# Reshaping a Binder for Tocopherol Cyclase

The target was tocopherol cyclase from Spirochaetota, possibly a single domain of the full protein.

Target sequence: MSIHSLFHPETFQGRHKENDYFEGWYFKMAKPSEVLAVIPGVAFGKNKEDRHAFIQVISSAEHRSWNIQFPFDSFKADKKRLLVEIEGNRFTPEEITLDLASDGLQLNGTARNLGLHPFPVTFKSPGIMGWYAYIPFMECFHGVVSTQHTLSGSLSLNGVETDFTGGSGYIEKDWGTSFPEAWVWLQSNCFPSKNVSCMLSVAKIPFLGKIFPGFLGFVQIGGELIRFGTYTGAKITKLESDETHARIQIQTKQQYIEFIAELGPTSKLAAPRQGKMERTILESILGTITVSVRDKDHTLVFQETGTHSGIELSEAKNLWM

Starting binder sequence: VEVIGLVIKKDGDIYTITVKFQDDDGNILIVILDPQDSPDDGPPKNDPDDLKMEYYPNDDDDN

In silico complex, binder last:
Amino acid sequence: MSIHSLFHPETFQGRHKENDYFEGWYFKMAKPSEVLAVIPGVAFGKNKEDRHAFIQVISSAEHRSWNIQFPFDSFKADKKRLLVEIEGNRFTPEEITLDLASDGLQLNGTARNLGLHPFPVTFKSPGIMGWYAYIPFMECFHGVVSTQHTLSGSLSLNGVETDFTGGSGYIEKDWGTSFPEAWVWLQSNCFPSKNVSCMLSVAKIPFLGKIFPGFLGFVQIGGELIRFGTYTGAKITKLESDETHARIQIQTKQQYIEFIAELGPTSKLAAPRQGKMERTILESILGTITVSVRDKDHTLVFQETGTHSGIELSEAKNLWM
Amino acid sequence: VEVIGLVIKKDGDIYTITVKFQDDDGNILIVILDPQDSPDDGPPKNDPDDLKMEYYPNDDDDN
């Protein structure tokens, strides 16, 4: 396929970007005792001298985060597949290898991702963005690389080894110029039932001189994937949020879906504004998300609470007027 | 992939958006986003069946 990157959102999208650009991959590893998120990426400021690679780490076990910066020349990305290397750290959908040593962080080892669940890509709907992926002036693009997978292997964090074997993994990414002014992000794949995964992103989206609360997401239950967003004609019928809680109701053509999120302990994360990782936001990786799915007759089809959940509530009370 | 063309035709709240993409080999993809509905609270919504694509391979490798 000669227009490869449009249909492989998991690959590095920034080959022709020089400034005002960011791209980051979110690798989540969860077991009952802890969650680790590792976020490699690049940030391009206004000039070529303002370009850096980074690896951000969020650890539930240490109750903190790190943002390790690297020279951009250390960043290498394959043209055809997700393969990112930064100073001996290597990231693919199937495997990550870490060798991080920086002030207050030693993180080493190899984790493997077994039984990947790629998000569907078609010509008319390439990934979670759907056909909005073709709109070039979107401020932030989103990609889901794997909705869920099983972990294998061990990682050492500051001298403490954790065997993640049999744990739950998730991979996504974002790229563009900036994170939105306001958003909600919810993600979990740690449910009582096997093979259950969800993600919801709601944000203020600028579009041709207007700003609207745009959204996209999915609920996966075993072999069934319910995908929805502004581009599918779905509607948010309720959005309530405060500093620690969100309740979001979505009506699709076929279902009524509700997300109830409870924010757990948070860590600081660097976020992009005009390509620079200068914004500070709060992310929880130990929250809970209750997902309810009802059919058109309002009959409850599914209801479970996910744990070890990723949650960001950034100015969320301002999303909907 | 680079965006090498963008045309937006607007008549009131109805949009047609044409995007021209080019890859490193000079191949071109044109995507035509023809709105079916222009809701007050968001961008145009298209059913995937209404999305139009035109692909033009680069023949310069014949030189």
């Amino acid at each position: 396929m000669s227009i490869h990157s449009l249909f492989h959102p998991e690959t590095f999208q920034g080959r022709h970007k020089e400034n005002d650009y960011f791209e980051g991959w979110y690798f989540k590893m969860a077991k009952p005792s802890e969650v680790l998120a590792v976020i490699p990426g690049v940030a391009f400021g206004k000039n070529k001298e303002d370009r850096h690679a980074f690896i951000q780490v969020i650890s539930s076990a240490e109750h903190r985060s790190w943002n390790i910066q690297f020279p951009f020349d250390s960043f290498k990305a394959d043209k055809k597949r997700l393969l990112v290397e930064i100073e001996g750290n290597r990231f693919t959908p199937e495997e990550i290898t870490l060798d991080l040593a920086s002030d207050g962080l030693q993180l080493n080892g190899t984790a493997r991702n077994l039984g990947l669940h790629p998000f569907p890509v078609t010509f008319k709907s390439p990934g979670i963005m759907g056909w909005y992926a073709y709109i070039p002036f979107m401020e932030c693009f989103h990609g889901v690389v794997s909705t869920q997978h099983t972990l294998s292997g061990s990682l050492s964090l500051n001298g403490v080894e954790t065997d993640f074997t049999g744990g739950s993994g998730y991979i996504e990414k974002d790229w563009g110029t900036s994170f939105p002014e306001a958003w909600v992000w919810l993600q979990s794949n740690c449910f009582p039932s096997k093979n259950v995964s969800c993600m919801l992103s709601v944000a203020k989206i600028p579009f041709l001189g207007k700003i609207f609360p745009g959204f996209l997401g999915f609920v996966q239950i075993g072999g069934e994937l319910i995908r929805f967003g502004t581009y599918t004609g779905a509607k948010i019928t309720k959005l309530e949020s405060d500093e620690t809680h969100a309740r979001i109701q979505i009506q699709t053509k076929q279902q009524y879906i509700e997300f109830i999120a409870e924010l757990g302990p948070t860590s600081k994360l660097a976020a992009p504004r005009q390509g620079k990782m200068e914004r500070t936001i709060l992310e929880s990786i130990l929250g809970t998300i209750t997902v309810s799915v009802r059919d058109k007759d309002h009959t409850l089809v599914f209801q479970e609470t996910g744990t070890h959940s990723g949650i960001e509530l950034s100015e969320a009370k301002n999303l909907w007027m | 992939v680079e965006v090498i063309g963008l045309v937006i035709k607007k008549d009131g709240d109805i949009y047609t958006i044409t995007v021209k993409f080019q890859d490193d080999d000079g191949n071109i993809l044109i995507v035509i986003l023809d709105p079916q509905d222009s809701p007050d609270d968001g961008p145009p919504k298209n059913d995937p069946d209404d999305l139009k694509m035109e692909y033009y391979p680069n023949d310069d490798d014949d030189n």

Everything reported here was computed: the structures are models, and each outcome comes from a structure prediction model's view of the interface, not from a laboratory assay.

## Trial 1: N46I and M53F

Two binder positions changed together. Asn46, in a loop, lay against the target's Trp131 and also held it through a backbone hydrogen bond. Met53, on the fourth strand, rested on the target's Phe123 and Tyr134.

The thing to know about N46I with M53F is that the pair was predicted to strengthen the interaction with the target, and it became the incumbent. Ile46 kept its contact with Trp131 but lost the backbone hydrogen bond, while Phe53 touched the same two aromatic residues as Met53 had. Elsewhere, the binder's Ile17 gained the target's Ile135 and Ile8 lost Leu208. A likely reason is that both new side chains offered greasy surface to aromatic neighbours, though the trial could not divide the credit between them.

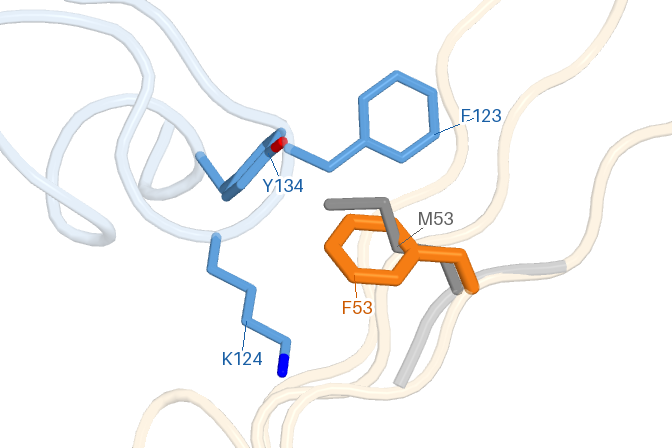
M53F, with the old side chain in gray, the new one in orange and the target's Phe123, Lys124 and Tyr134 in blue. Each close-up shows one of several predicted models, with close polar atoms joined by dashes; only those that persist from model to model count as bonds in the text.

## Trial 2: F53K

This substitution returned to position 53, where the incumbent's Phe53 lay against the target's Phe123 and Tyr134. Lysine replaced the aromatic ring with a flexible chain ending in a positive charge.

With F53K in place, the binder was predicted to bind the target far less readily, and the incumbent stayed. The model no longer placed the binder with any confidence, so there were no new contacts to interpret. The probable cause is the cost of burying a charge between two aromatic residues where a ring had been.

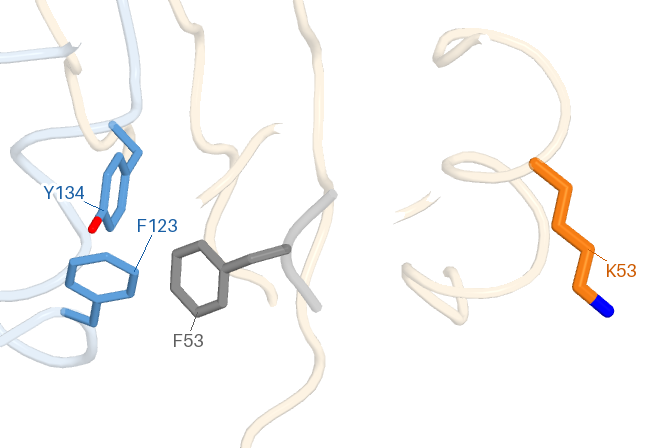
F53K, laid onto the earlier design's pose, beside the target's Phe123 and Tyr134.

## Trial 3: L33P and P43N

Leu33, on the binder's third strand, covered the target's Trp131 and Ile135. Pro43, in a loop, sat against the target's Tyr132, Phe212 and Thr230.

The L33P and P43N changes together were predicted to hurt binding severely, and the incumbent was kept. Again the model could not settle on a reliable arrangement. Proline lacks the backbone hydrogen that strands use for pairing, so L33P may have disturbed the binder's own fold, but the polar Asn43 changed at the same time and the two effects cannot be separated.

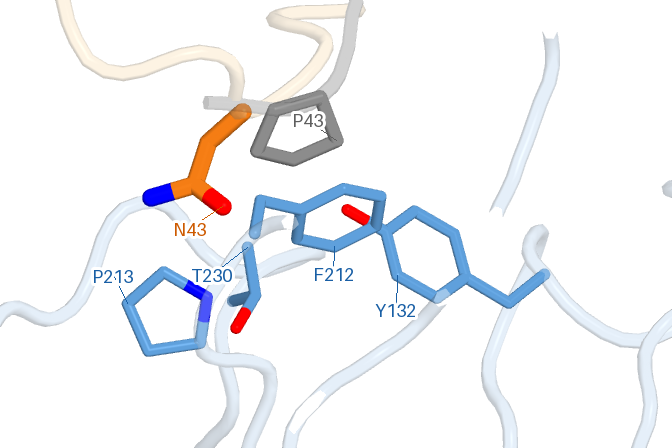
P43N, with the target's Tyr132, Phe212, Pro213 and Thr230.

## Trial 4: E2K and F21Q

Glu2, on the first strand, lay against the target's His16. Phe21, on the second strand, bridged the target's Leu6 and Tyr134.

Checked in silico, E2K with F21Q looked like a binder downgrade, and the incumbent held. Lys2 still met His16, whereas Gln21 kept Leu6 but lost Tyr134. Three other binder residues also lost contacts: Leu6 with the target's Pro136, Ile8 with Phe137 and Ile17 with Ile135. Swapping an aromatic ring for a polar amide plausibly weakened the greasy contact around position 21, although E2K may have contributed.

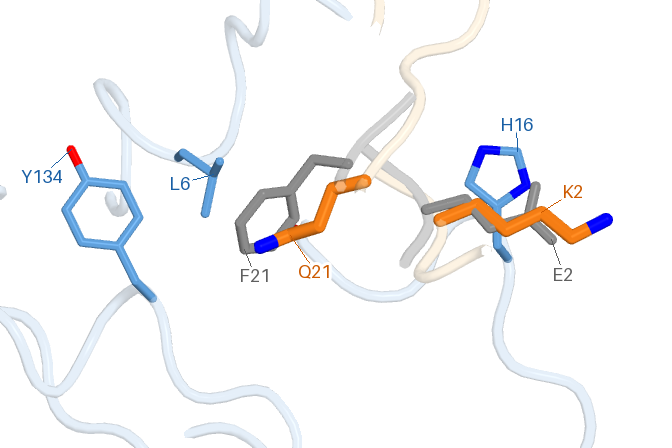
F21Q and E2K, with the target's Leu6, His16 and Tyr134.

## Trial 5: I46F

The incumbent's Ile46, in its loop, touched the target's Trp131. Phenylalanine put a larger, aromatic side chain in the same place.

On this prediction, I46F would make binding no different, so the incumbent remained. Phe46 met Trp131 just as Ile46 had, and no other contact shifted. Both side chains are hydrophobic, which may be why the exchange mattered so little in this version of the binder.

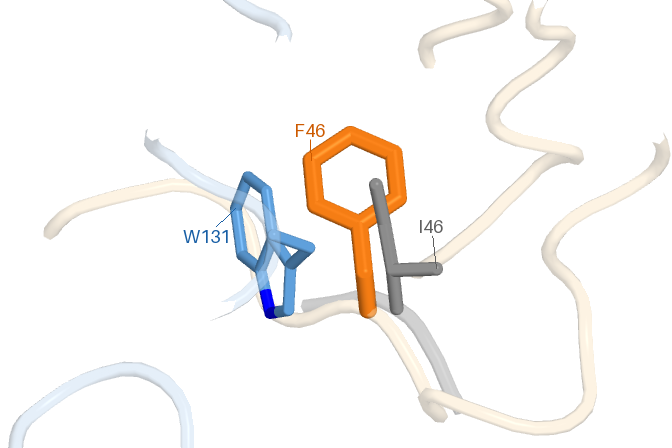
I46F, with the target's Trp131.

## Trial 6: E2R

Glu2 was changed again, this time alone. It lay against the target's His16, and arginine reversed its charge.

Against the incumbent, the E2R variant tied on predicted affinity and was not carried forward. Arg2 kept the contact with His16 and added a hydrogen bond to it. The extra bond brought no visible gain, perhaps because a positive charge beside histidine, which can itself carry one, offers little net benefit.

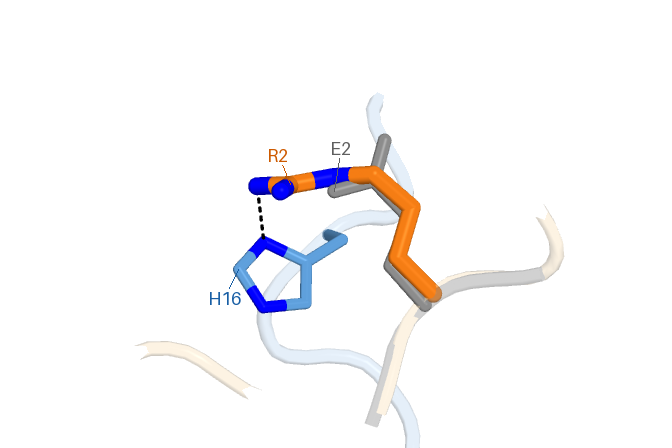
E2R, with the target's His16.

## Trial 7: N27Q and F53M

Asn27, on the third strand, made a hydrogen bond to the target's Ser2. Phe53 still rested on the target's Phe123 and Tyr134, and F53M restored the starting residue there.

The thing to know about N27Q with F53M is that the pair was predicted to weaken the interaction with the target; the incumbent stood. Gln27 touched Ser2 without the hydrogen bond, and Met53 reached the same two aromatics as Phe53. The lost polar link and the lost ring are both reasonable suspects, and the trial did not choose between them.

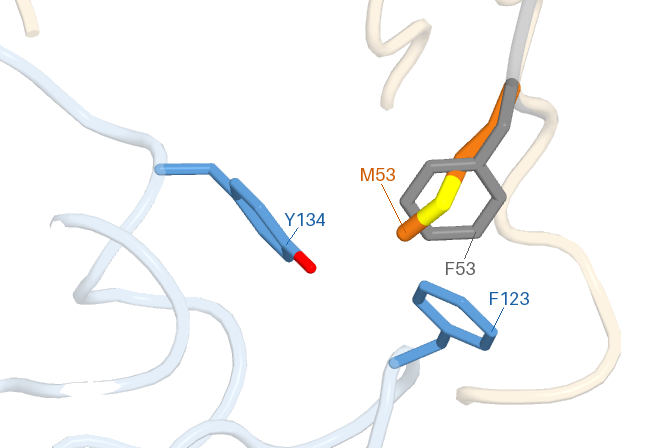
F53M, with the target's Phe123 and Tyr134.

## Trial 8: Y15N

Tyr15, on the second strand, leaned on the target's Leu208. Asparagine is smaller and has no ring.

Carrying Y15N, the binder was predicted to bind the target more readily, and this variant became the incumbent. Asn15 still touched Leu208, while the binder's Ile8 lost its contact with the target's Phe137. Nothing in these contacts explains the improvement: a smaller, more polar residue beside leucine would not ordinarily be expected to help.

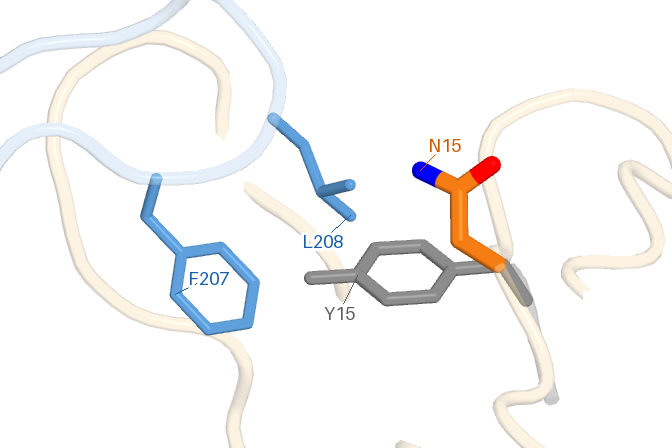
Y15N, with the target's Phe207 and Leu208.

## Trial 9: E2Q and D41G

Glu2 lay against the target's His16, and E2Q removed its charge while keeping its length. Asp41, in a loop, had only a marginal contact with the target's Phe212.

The E2Q and D41G changes together were predicted to help binding, and the double variant became the incumbent. Gln2 kept His16, and Gly41 had no more than a faint contact with the target's Ile211. Nearby, the binder's Asp37 formed a salt bridge with the target's Lys210, Pro35 reached Phe207 and Ile8 regained Leu208. Against that, Pro39 lost a backbone hydrogen bond to Lys210 and Leu51 lost Trp131. The new pairing of opposite charges may have helped, but neither substitution can claim the result alone.

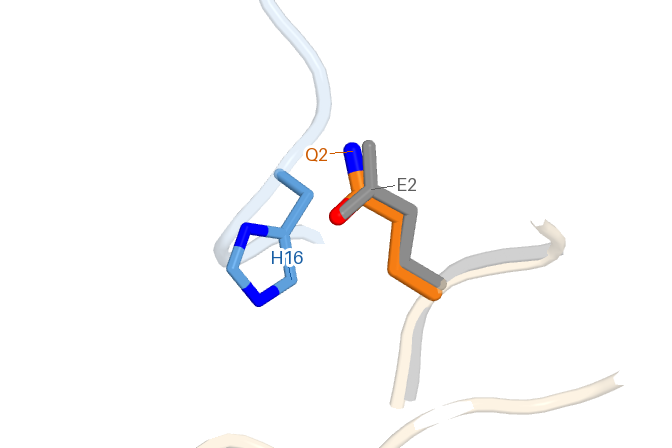
E2Q, with the target's His16.

## Trial 10: V7T

Val7, on the first strand, had no steady contact with the target. Threonine has a similar shape but carries a hydroxyl group.

Checked in silico, V7T looked like a wash, and the incumbent was retained. Thr7 made no steady contact either. A modest change in polarity away from the interface would be expected to matter little.

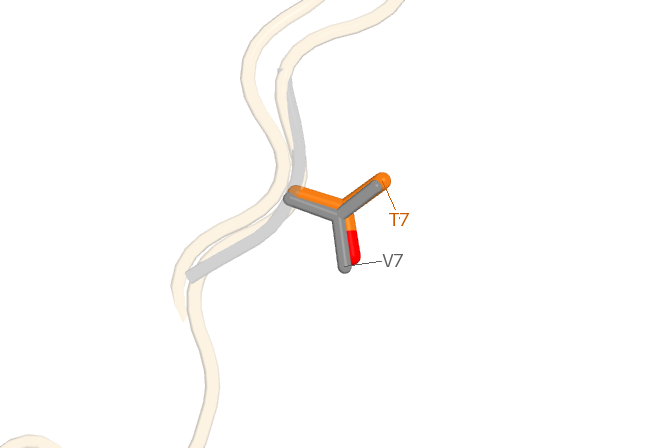
V7T, with no target residue close enough to be drawn.

## Trial 11: V3I and P43G

Val3, on the first strand, sat against the target's Pro136. Pro43, in its loop, lay on the target's Phe212 and Thr230.

On this prediction, V3I with P43G would make binding weaker, and the incumbent stayed. Ile3 kept Pro136, but Gly43 retained only traces of its former contacts. Binder residues Asp23, Asn27 and Tyr55 all gained hydrogen bonds to the target's Ser2, evidently without making up the difference. Glycine has no side chain with which to cover Phe212, which is the likelier weakness, though V3I was not tested separately.

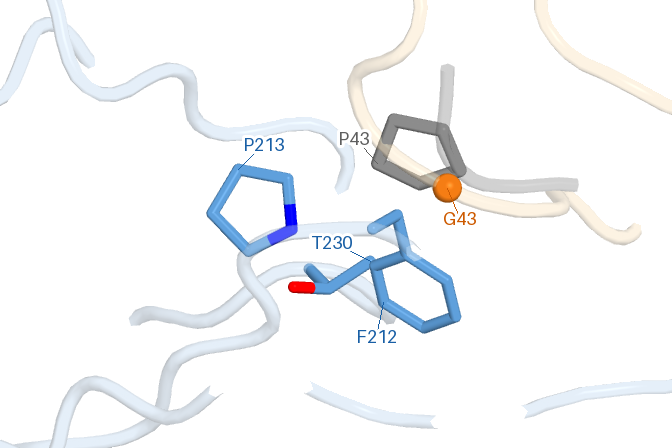
P43G, with the target's Phe212, Pro213 and Thr230.

## Trial 12: V1L and D37H

Val1, at the start of the binder, touched the target's Ile3 and Leu6 and made a backbone hydrogen bond to Ser5. Asp37, in a loop, held the target's Lys210 through a salt bridge.

Against the incumbent, the V1L and D37H variant lost heavily on predicted affinity and was set aside. Leu1 kept its two hydrophobic neighbours but not the hydrogen bond, and His37 touched Lys210 without a salt bridge. Losing a negative charge opposite lysine probably hurt, with an uncertain share belonging to V1L.

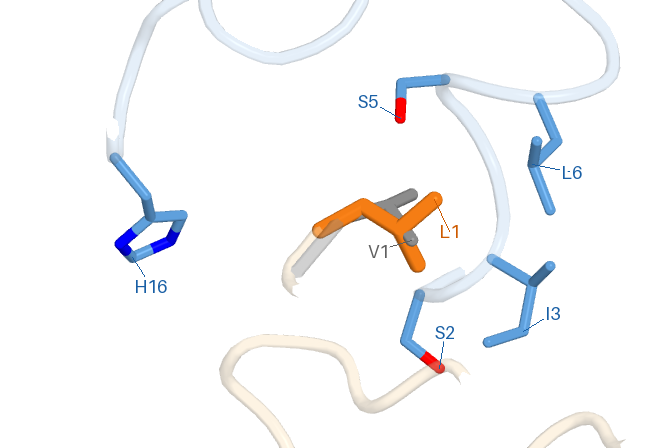
V1L, with the target's Ser2, Ile3, Ser5, Leu6 and His16.

## Trial 13: Q2N and P44W

Gln2 lay against the target's His16. Pro44, in a loop, was in contact with the target's Phe207 and Phe212.

The thing to know about Q2N with P44W is that the pair was predicted to weaken the interaction with the target greatly; the incumbent remained. Asn2 still met His16. Trp44 held Phe207 and added Trp131 and Leu208, but lost Phe212. The binder's Leu6 gained the target's Phe137, while Ile8 and Asn15 lost Leu208 and Pro35 lost Phe207. Tryptophan's bulk may have pushed neighbouring residues out of place, so that more contact at one position meant less around it.

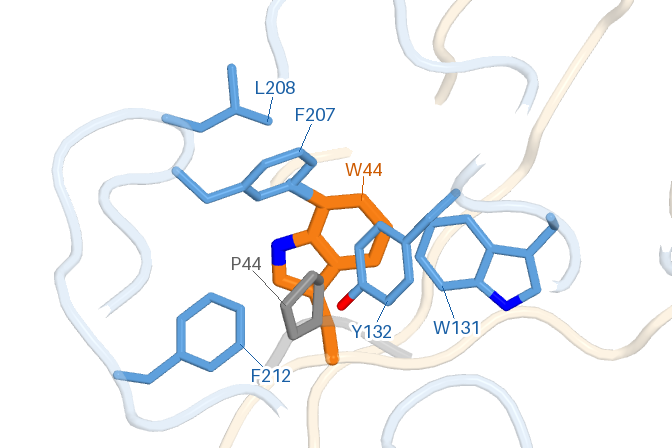
P44W, with the target's Trp131, Tyr132, Phe207, Leu208 and Phe212.

## Trial 14: L29V

Leu29, on the third strand, filled space against the target's Ile3 and Phe7. Valine is also hydrophobic, but shorter.

With L29V, the binder was predicted to bind the target less readily, and the incumbent was kept. Val29 still touched Ile3 but no longer reached Phe7. Since this was the only substitution, the shorter side chain is the natural explanation.

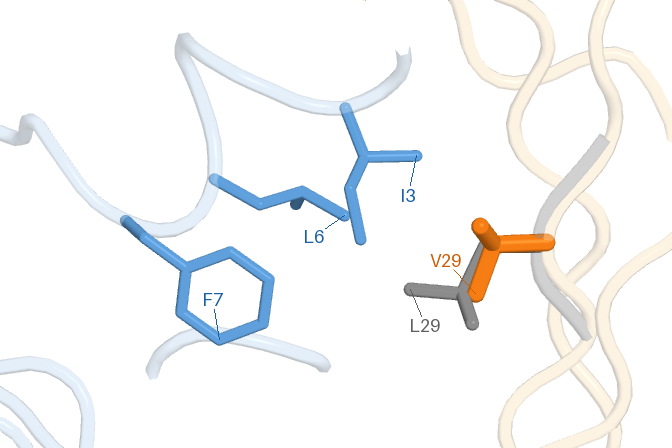
L29V, with the target's Ile3, Leu6 and Phe7.

## Trial 15: P44A

Pro44 again contacted the target's Phe207 and Phe212. Alanine offered a smaller side chain.

The P44A change was predicted to hurt binding, and the incumbent stayed. Ala44 kept Phe207 and lost Phe212. The binder's Ile17 gained Leu208, and Asn27 gained both contact and a hydrogen bond with Ser2, yet the prediction still fell. Reduced hydrophobic cover over Phe212 is a plausible reason, and that contact had also vanished with P44W.

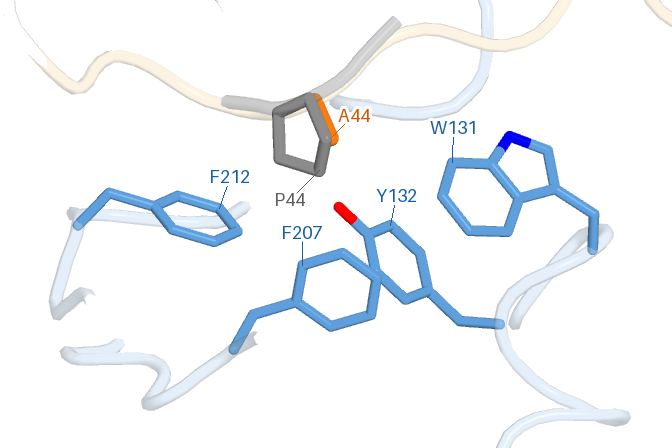
P44A, with the target's Trp131, Tyr132, Phe207 and Phe212.

## Trial 16: I46F

This substitution had been tried before, but the incumbent now also carried Y15N, E2Q and D41G. Ile46 still lay against the target's Trp131.

Checked in silico, I46F looked like a binder upgrade this time, and it became the incumbent. Phe46 kept Trp131, and nearby binder residues gained contacts: Pro35 with Trp131, Leu51 with Tyr134 and Leu6 with Phe137. An aromatic ring suits a tryptophan neighbour, but the earlier tie suggests that its value depended on the surrounding sequence.

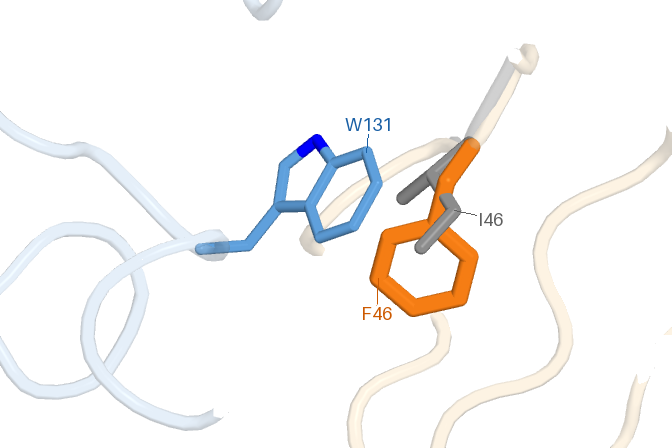
I46F, with the target's Trp131.

## Trial 17: D25W and V31G

Asp25, in a loop, had no steady contact with the target. Val31, on the third strand, sat against the target's Tyr134.

On this prediction, D25W with V31G would make binding much weaker, and the incumbent was unchanged. The model gave no dependable placement for the variant. Glycine removed the side chain facing Tyr134 and tends to loosen strands, but the bulky Trp25 arrived in the same trial, so the cause stays open.

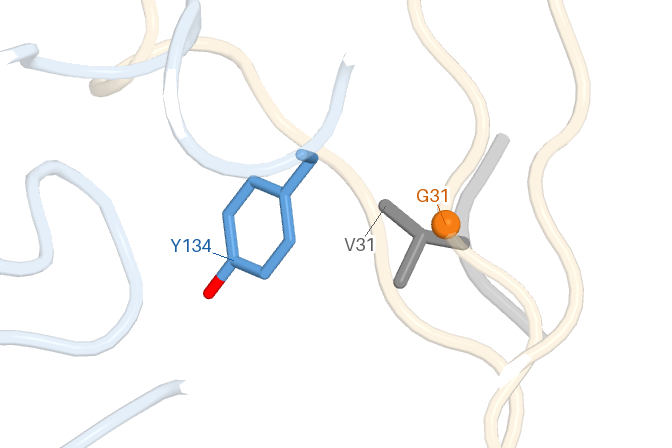
V31G, laid onto the earlier design's pose, beside the target's Tyr134.

## The final design

The best design was the one from Trial 16, carrying E2Q, Y15N, D41G, N46F and M53F relative to the start. It was predicted to be far better than the starting binder.

Final binder sequence: VQVIGLVIKKDGDINTITVKFQDDDGNILIVILDPQDSPDGGPPKFDPDDLKFEYYPNDDDDN

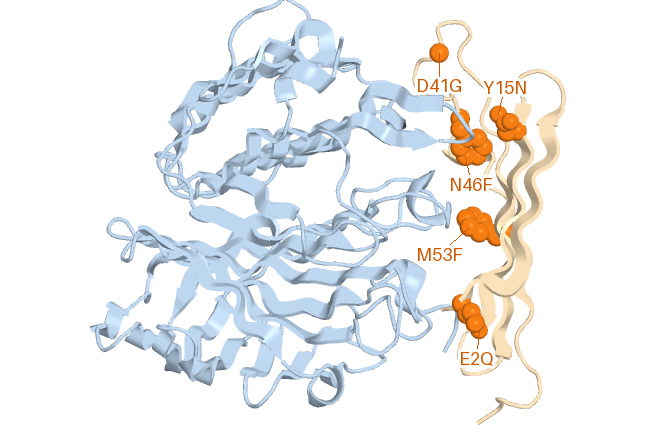
The whole final complex, with the target in pale blue, the binder in pale orange and the side chains that differ from the start as orange spheres.

## What this target wants from a binder

The predictions favor a binder that covers the target's greasy, aromatic surface with well-fitted hydrophobic side chains. Position 53 favors phenylalanine against Phe123 and Tyr134: lysine there was severely damaging by itself, while methionine fared worse only alongside another change. Position 46 favors a hydrophobic residue against Trp131, with phenylalanine ahead of isoleucine only in the later background. Position 29 favors leucine, long enough to reach both Ile3 and Phe7.

Proline is favored at position 44, where alanine was worse alone and tryptophan did badly in a pair. Proline also looks preferable at position 43, and hydrophobic residues at 21, 31 and 33, but those substitutions were tested only in company.

Charge appears useful where it has a partner. Aspartate at position 37 can pair with Lys210, though its loss was tested only together with V1L. Position 2, beside His16, looks more forgiving: arginine matched glutamate, and glutamine came in with a favorable pair. Asparagine at position 15 was favored over tyrosine for reasons the contacts do not show.

The predictions advise against burying a charge among the aromatics, trimming side chains that fill the interface, or adding bulk merely to gain contacts. They also favor retesting a neutral substitution once its surroundings have changed.